# Designing a nanobody against a DUF6894 family protein

The target is a DUF6894 family protein from Phenylobacterium sp.

Target sequence: MARYYFHAENGRRVVDEQGSDYENDAAARHAALRLLCEMLPMMEQHLWRGRPARVLVTNAAQEEVFVLTVEATASDI

Starting nanobody (VHH), numbered sequentially along the chain: QVQLQESGGGLVQAGGSLRLSCAASGSISSSDFTTWYRQAPGKQREWVATMWGDGDTDYASSVEGRFTLSRDNAKNTVYLQMNSLKPEDTAVYYCNLLNGPRGYWGQGTQVTVSS

Predicted structure:
């Protein structure tokens, strides 16, 4: 078990101060993906204005473990 | 660990107003997202509005200008003021709180808008 911190970003950073325990990095990746999916409806307007939706995951030492990013790109507008 | 209780739903005529409340059993902080969703029978759940922990707000285009979020930190409660209601607003309204990867849901409150 390790403690992971899931920070949400969309031009603003929402810091996860509590953290959550997962068995390993793979379990943390699944949790981050679920969080990102939950966030996308509320971030729709920001995505189309060039503000990527990100979930930054850090460990107990405040080191980056991974980042998930969704970015909207329009062609020939 | 956190429990959410919605209230304020009911039956209202088109053009009327309702205020929904989402009361949390724990403190709402800058690390939390409080979101209203709604679901009409036979439809997918729809995002309505979000209050970010810093008090900033975002609204779905279908409700912007008619719905307003506010917060009472002393009561750990987020309010959704719904004005100029239309029959299309009829749904069960759910409050959701996100704290990191943890999501908490209320049981929902029914809003019915008659023509």
């Amino acid at each position: 078990m390790a403690r992971y911190y899931f920070h949400a970003e969309n031009g603003r950073r929402v810091v996860d101060e509590q953290g959550s325990d997962y068995e390993n990095d793979a379990a943390a990746r699944h949790a981050a993906l679920r969080l990102l999916c939950e966030m996308l409806p509320m971030m729709e307007q920001h995505l189309w204005r060039g503000r990527p939706a990100r979930v930054l995951v850090t460990n107990a030492a405040q080191e980056e473990v991974f980042v998930l990013t969704v970015e909207a790109t329009a062609s020939d507008i | 660990q956190v429990q959410l209780q919605e209230s304020g739903g009911g039956l209202v005529q088109a053009g009327g107003s309702l205020r929904l409340s989402c009361a949390a059993s724990g403190s709402i902080s800058s690390s939390d997202f409080t979101t209203w969703y709604r679901q009409a029978p036979g439809k997918q759940r729809e995002w309505v509005a979000t209050m970010w922990g810093d008090g900033d707000t975002d609204y779905a285009s279908s409700v912007e200008g008619r719905f307003t979020l506010s917060r009472d930190n002393a009561k750990n409660t987020v309010y959704l003021q719904m004005n100029s209601l239309k029959p299309e607003d009829t749904a069960v309204y759910y409050c959701n709180l996100l704290n990191g990867p943890r999501g908490y849901w209320g049981q929902g409150t029914q809003v019915t808008v008659s023509s």

Nothing here comes from an assay: the structures and the effects on binding are all model predictions.

## CDR2 and CDR3 contacts

Trial 1, T35W/G100R, is predicted to bind much less strongly than the starting design. Binder T35 only grazes target M42, while binder G100 sits lightly against target F6, D16 and L35. Both replacements are far larger, so crowding is plausible, but the variant has no reliable pose to confirm it.

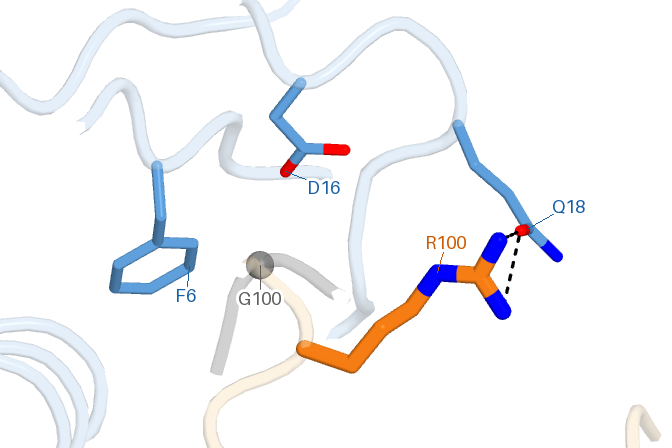
G100R near target F6, D16 and Q18, with the old side chain gray, the new one orange and target residues blue. In every panel, a dashed line is a polar contact in that particular model; some don't hold up in repeat predictions, and the text doesn't count them.

Trial 2 is D58T/R102I, which, all told, is predicted to bind more weakly. Binder T58 still rests against target H46 but lacks the aspartate's hydrogen bond, and I102 cannot replace the arginine's hydrogen bond to target S20. A new contact between binder P101 and target A31 apparently does not make up for those losses.

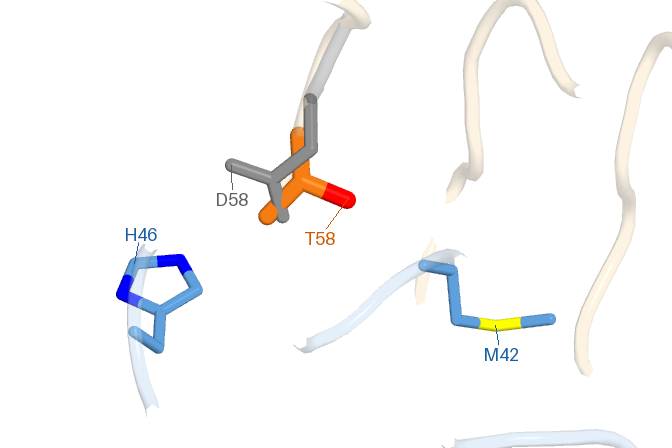
D58T beside target M42 and H46.

In trial 3, T50N/D56S/G100F is expected to associate less readily than the starting design. Binder T50 originally packs against target M42, and D56 forms a salt bridge with target R12. Serine cannot supply that charge, asparagine is a more polar neighbor for methionine, and phenylalanine adds a ring at 100. Any of these could hurt, and the pose is too uncertain to choose among them.

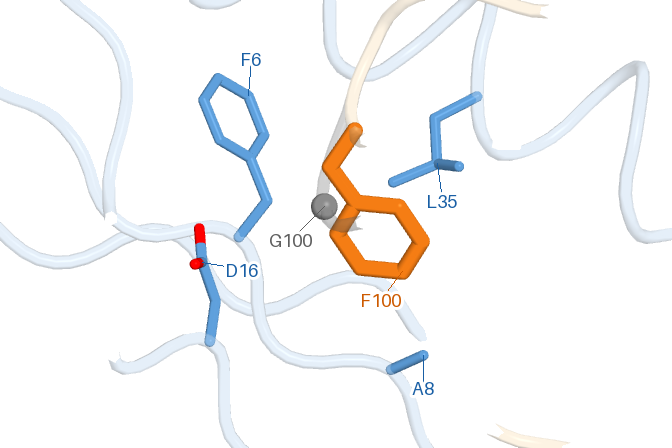
G100F with target F6, A8, D16 and L35.

For trial 4, D58H/P101L, the computed verdict is strongly unfavorable. The changes replace the aspartate bonded to target H46 and the proline lying against target F6 and S20. Proline also restricts the backbone, so leucine may loosen CDR3, although no dependable structure emerges to show this.

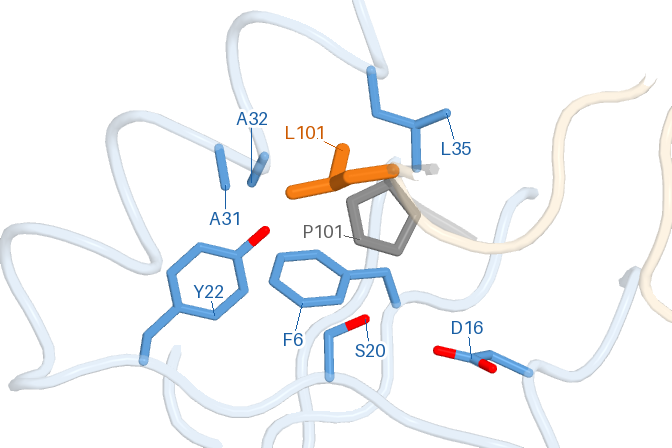
P101L among target residues including F6, S20, Y22 and L35.

Trial 5, T50I/D58T, is expected to bind less strongly. Isoleucine looks like a reasonable partner for target M42, but it arrives with the threonine that lost the hydrogen bond to target H46 in trial 2. With the pose unresolved, the effect of I50 itself remains open.

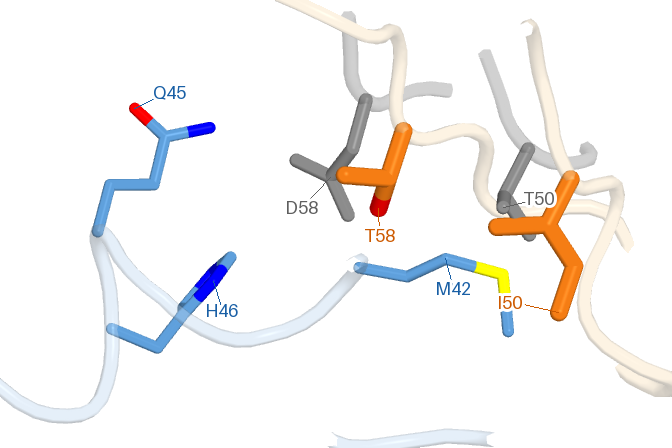
T50I and D58T near target M42, Q45 and H46.

Trial 6, S31P/G100S, is modelled as binding far more weakly overall. Binder S31 brushes target V14 and V15, and G100 also makes only light contacts. Adding proline and removing glycine both narrow a loop's backbone options, which might explain the result, but the variant cannot be placed reliably. The starting design is still the best design so far.

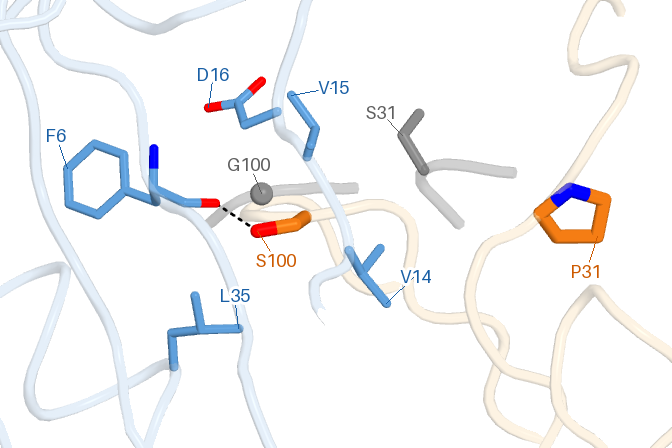
S31P and G100S with target F6, V14, V15, D16 and L35.

## The three loops around target V14, E38 and M42

In trial 7, S30T/S31M/G103A is predicted to associate more readily than the starting design. Binder A103 packs against target E38, where glycine had no steady contact. T30 and M31 make no lasting contacts, whereas the serines brushed the target around V14.

Elsewhere, binder D32, W47 and L98 gain packing against target V14, Q45 and M39 respectively, while W52 loses target M42. The added methyl at 103 may help seat CDR3 against the helix, but the credit cannot be divided. All three changes carry forward.

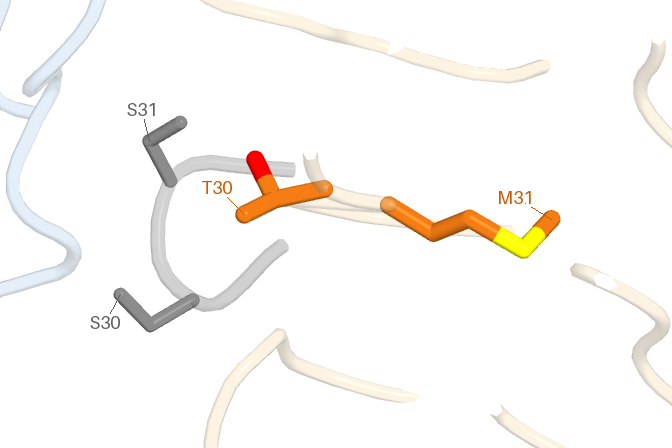
S30T and S31M, with the old binder laid onto the new pose and no target residue close enough to draw.

For trial 8, T50N/D54T/G100R, the predicted verdict is strongly unfavorable against the new best design so far. Binder N50 hydrogen bonds to target Q45 and H46, and R100 bonds to the backbone of target F6, V14 and V15. However, T54 loses the salt bridge to target R12, binder F33 leaves target A8 and V14, and binder W47 leaves target P41. The new hydrogen bonds seem to come at the expense of more valuable contacts, and tucking in an arginine's charge may add a cost.

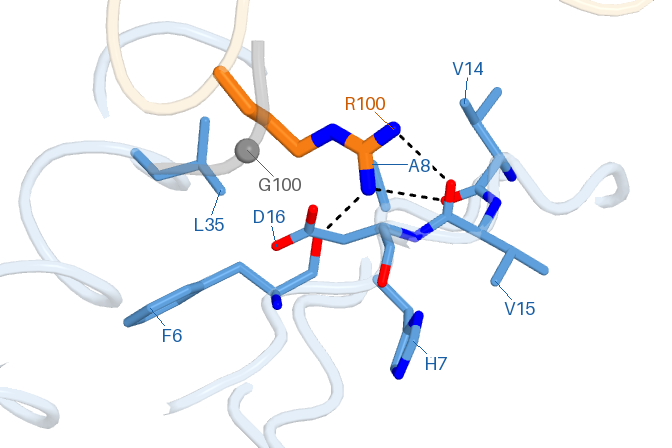
G100R among target residues including F6, V14, V15, D16 and L35.

Trial 9, D32N/N99D/A103G, is predicted to bind less strongly. Binder position 32 loses its packing against target V14, position 99 its faint contact with target Q18, and position 103 its contact with target E38. Binder M31 now reaches target V14, apparently too little compensation. This fits a useful role for A103 without isolating it.

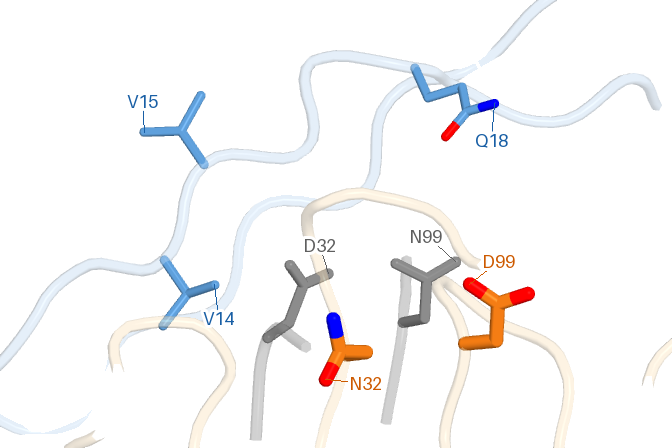
D32N and N99D near target V14, V15 and Q18.

Trial 10, T35V/W52L, is on balance expected to bind more weakly. Binder V35 packs against target M42 and F33 gains target M39, but L52 only skims the surface where tryptophan lay against target N10 and M43. Binder W47 and L98 also lose target Q45 and M39, so the cost may be spread across the helical face.

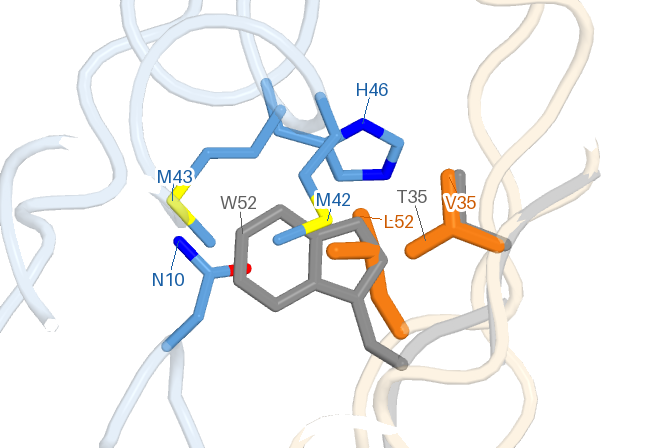
T35V and W52L near target N10, M42, M43 and H46, with the old binder laid onto the new pose.

In trial 11, W52S/R102Q is predicted to associate about as readily as the best design so far. Binder S52 gives up the packing against target N10 and M43. Position 102 switches its hydrogen bond from target S20 to Y22, and binder S29 gains one to target Q18. These bonds may offset the missing ring, or the ring may matter less than trial 10 suggests. Neither change is kept.

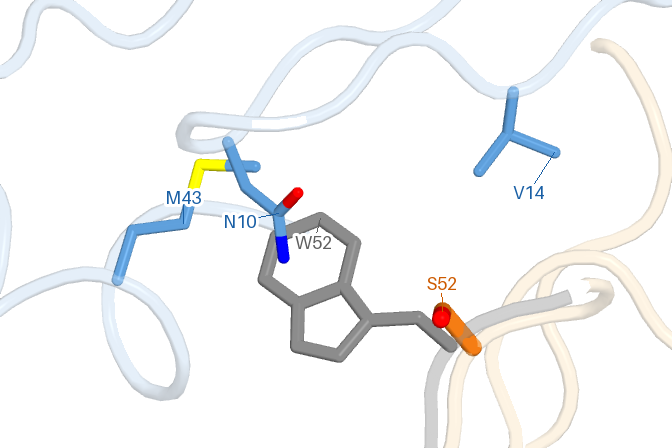
W52S with target N10, V14 and M43.

For trial 12, D58L/G100K, the modelled verdict is strongly unfavorable. Leucine's side chain cannot hydrogen bond to target H46, and lysine puts a long, charged chain where glycine lay near target F6 and L35. Both are plausible liabilities, though there is no trustworthy pose to inspect.

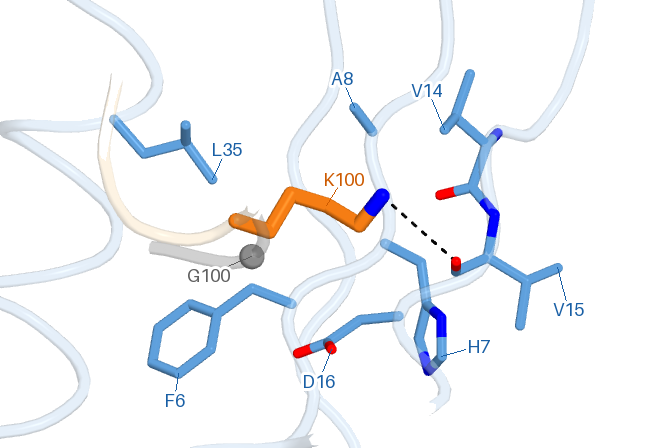
G100K among target residues including F6, V14, D16 and L35.

## CDR1, CDR2 and the target loop from N10 to Q18

Trial 13, S29G/D32R, is expected to bind more strongly. The changed residues explain little directly: binder G29 only brushes target Q18, as serine did, and R32 touches target V14 less than aspartate did. The gain appears at binder T30, which now hydrogen bonds to the backbone of target V15 and E17 and packs against E17. The pair may let CDR1 settle alongside this target loop. Both changes join the best design so far.

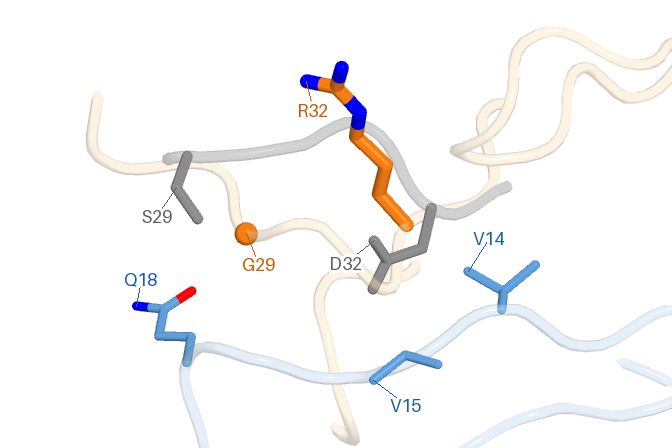
S29G and D32R near target V14, V15 and Q18.

Trial 14, D54S/D58E, is predicted, all told, to bind more weakly. Binder E58 keeps the hydrogen bond and packing with target H46 and adds a salt bridge to target R12, while S54 loses only a slight contact with that arginine. Yet binder M31, W47 and W52 lose packing against target A8, Q45 and M43 respectively. As in trial 8, a new polar contact seems a poor trade for established packing.

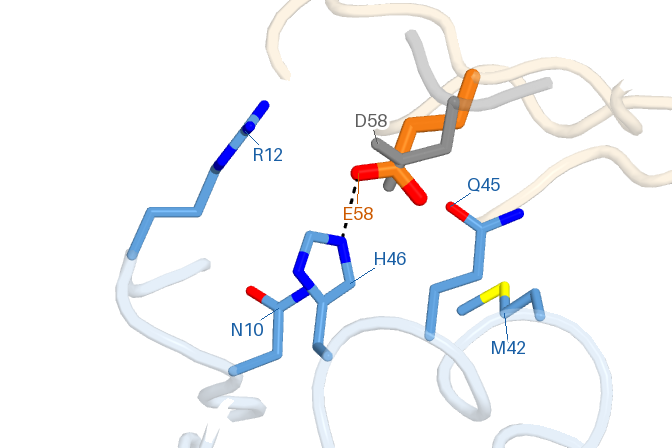
D58E with target N10, R12, M42, Q45 and H46.

In trial 15, T30K/M31V is expected to associate less readily. In the best design so far, binder T30 holds the backbone of target V15 and E17, and M31 has come to lie against target A8, V14, D16 and L35. Neither replacement keeps a steady contact. Lysine likely cannot mimic threonine's short hydroxyl-bearing side chain, and valine lacks methionine's reach. New hydrogen bonds from binder N99 and R102 to target Q18 do not rescue the variant.

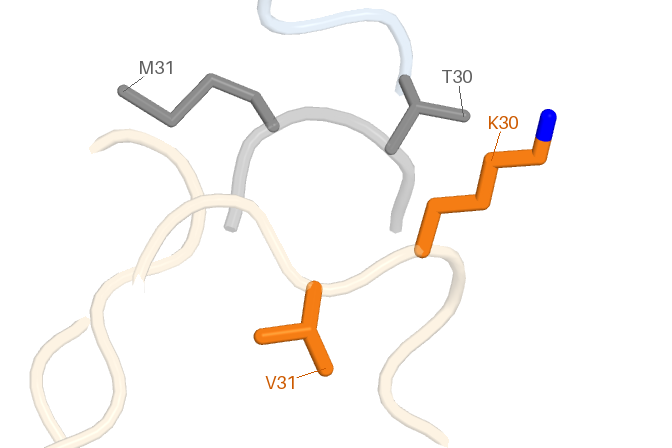
T30K and M31V, with the old binder laid onto the new pose and no target residue near enough to show.

For trial 16, M31S/A103G, the computed verdict is unfavorable. Binder S31 trades methionine's broad packing for a hydrogen bond to the backbone of target V15, and G103 loses target E38. Binder N99 gains a bond to target Q18, but the unchanged T30 loses its hold on target V15 and E17. This suggests that T30 and M31 support each other, although the change at 103 could contribute.

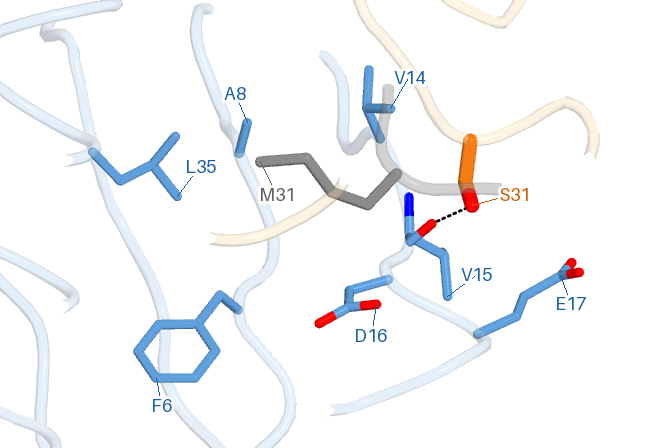
M31S among target residues including A8, V14, V15, D16 and L35.

Trial 17, F33L/G55D, is predicted to bind more strongly. Binder L33 keeps phenylalanine's contact with target M42 but gives up target A8 and V14. Meanwhile, binder T35 gains packing against target M42, and W52 against target M39 and M42. The smaller leucine may let its neighbors close in on the methionines. Position 55 has no steady target contact before or after, though an indirect effect on CDR2 is possible. Both changes are kept.

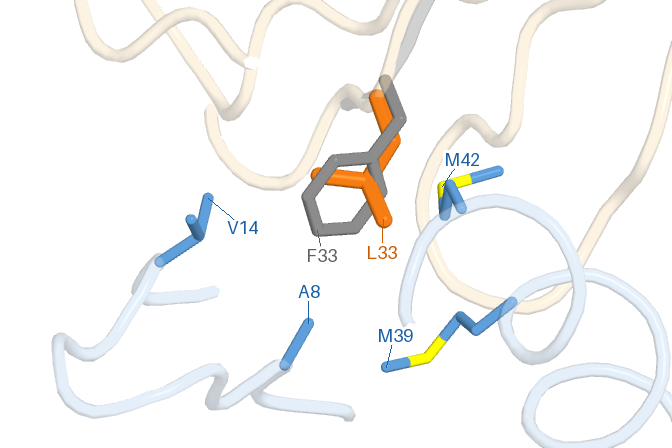
F33L with target A8, V14, M39 and M42.

## The whole interface

The overall best design is S29G/S30T/S31M/D32R/F33L/G55D/G103A. It is predicted to bind far better than the start, and its interface is modelled with confidence.

Final sequence: QVQLQESGGGLVQAGGSLRLSCAASGSIGTMRLTTWYRQAPGKQREWVATMWGDDDTDYASSVEGRFTLSRDNAKNTVYLQMNSLKPEDTAVYYCNLLNGPRAYWGQGTQVTVSS

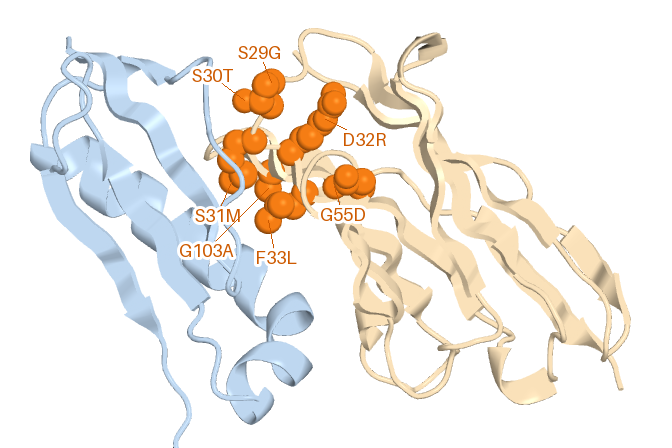
The final complex, with the target pale blue, the binder pale orange and side chains that differ from the start as orange spheres.

Along the target loop, the predictions favor a short hydrogen-bonding side chain next to a long, flexible hydrophobic one. Binder T30 bonds to target V15, E17 and Q18, while M31 spreads across target A8, V14, V15, D16 and L35. G29 and R32 appear to help indirectly.

On the target's helical face, they favor close, largely nonpolar packing. Binder L33, T35, W47, T50 and W52 surround target M42, although one variant loses the W52 ring at no evident cost. Binder Y37 meets target P41, L98 covers target L35, E38 and M39, and the small A103 touches target E38. On the neighboring strands, binder P101 lies against target F6, S20 and Y22. The polar contacts to preserve are binder D56 with target R12, D58 with target H46, and the Y59 backbone with target Q45.

The predictions argue for leaving binder G100, D58 and T50 alone: every variant that replaces one fares worse, though always alongside other changes. They also disfavor variants that shorten M31 or return A103 to glycine, and those that gain a hydrogen bond or salt bridge while pulling several established packing contacts apart.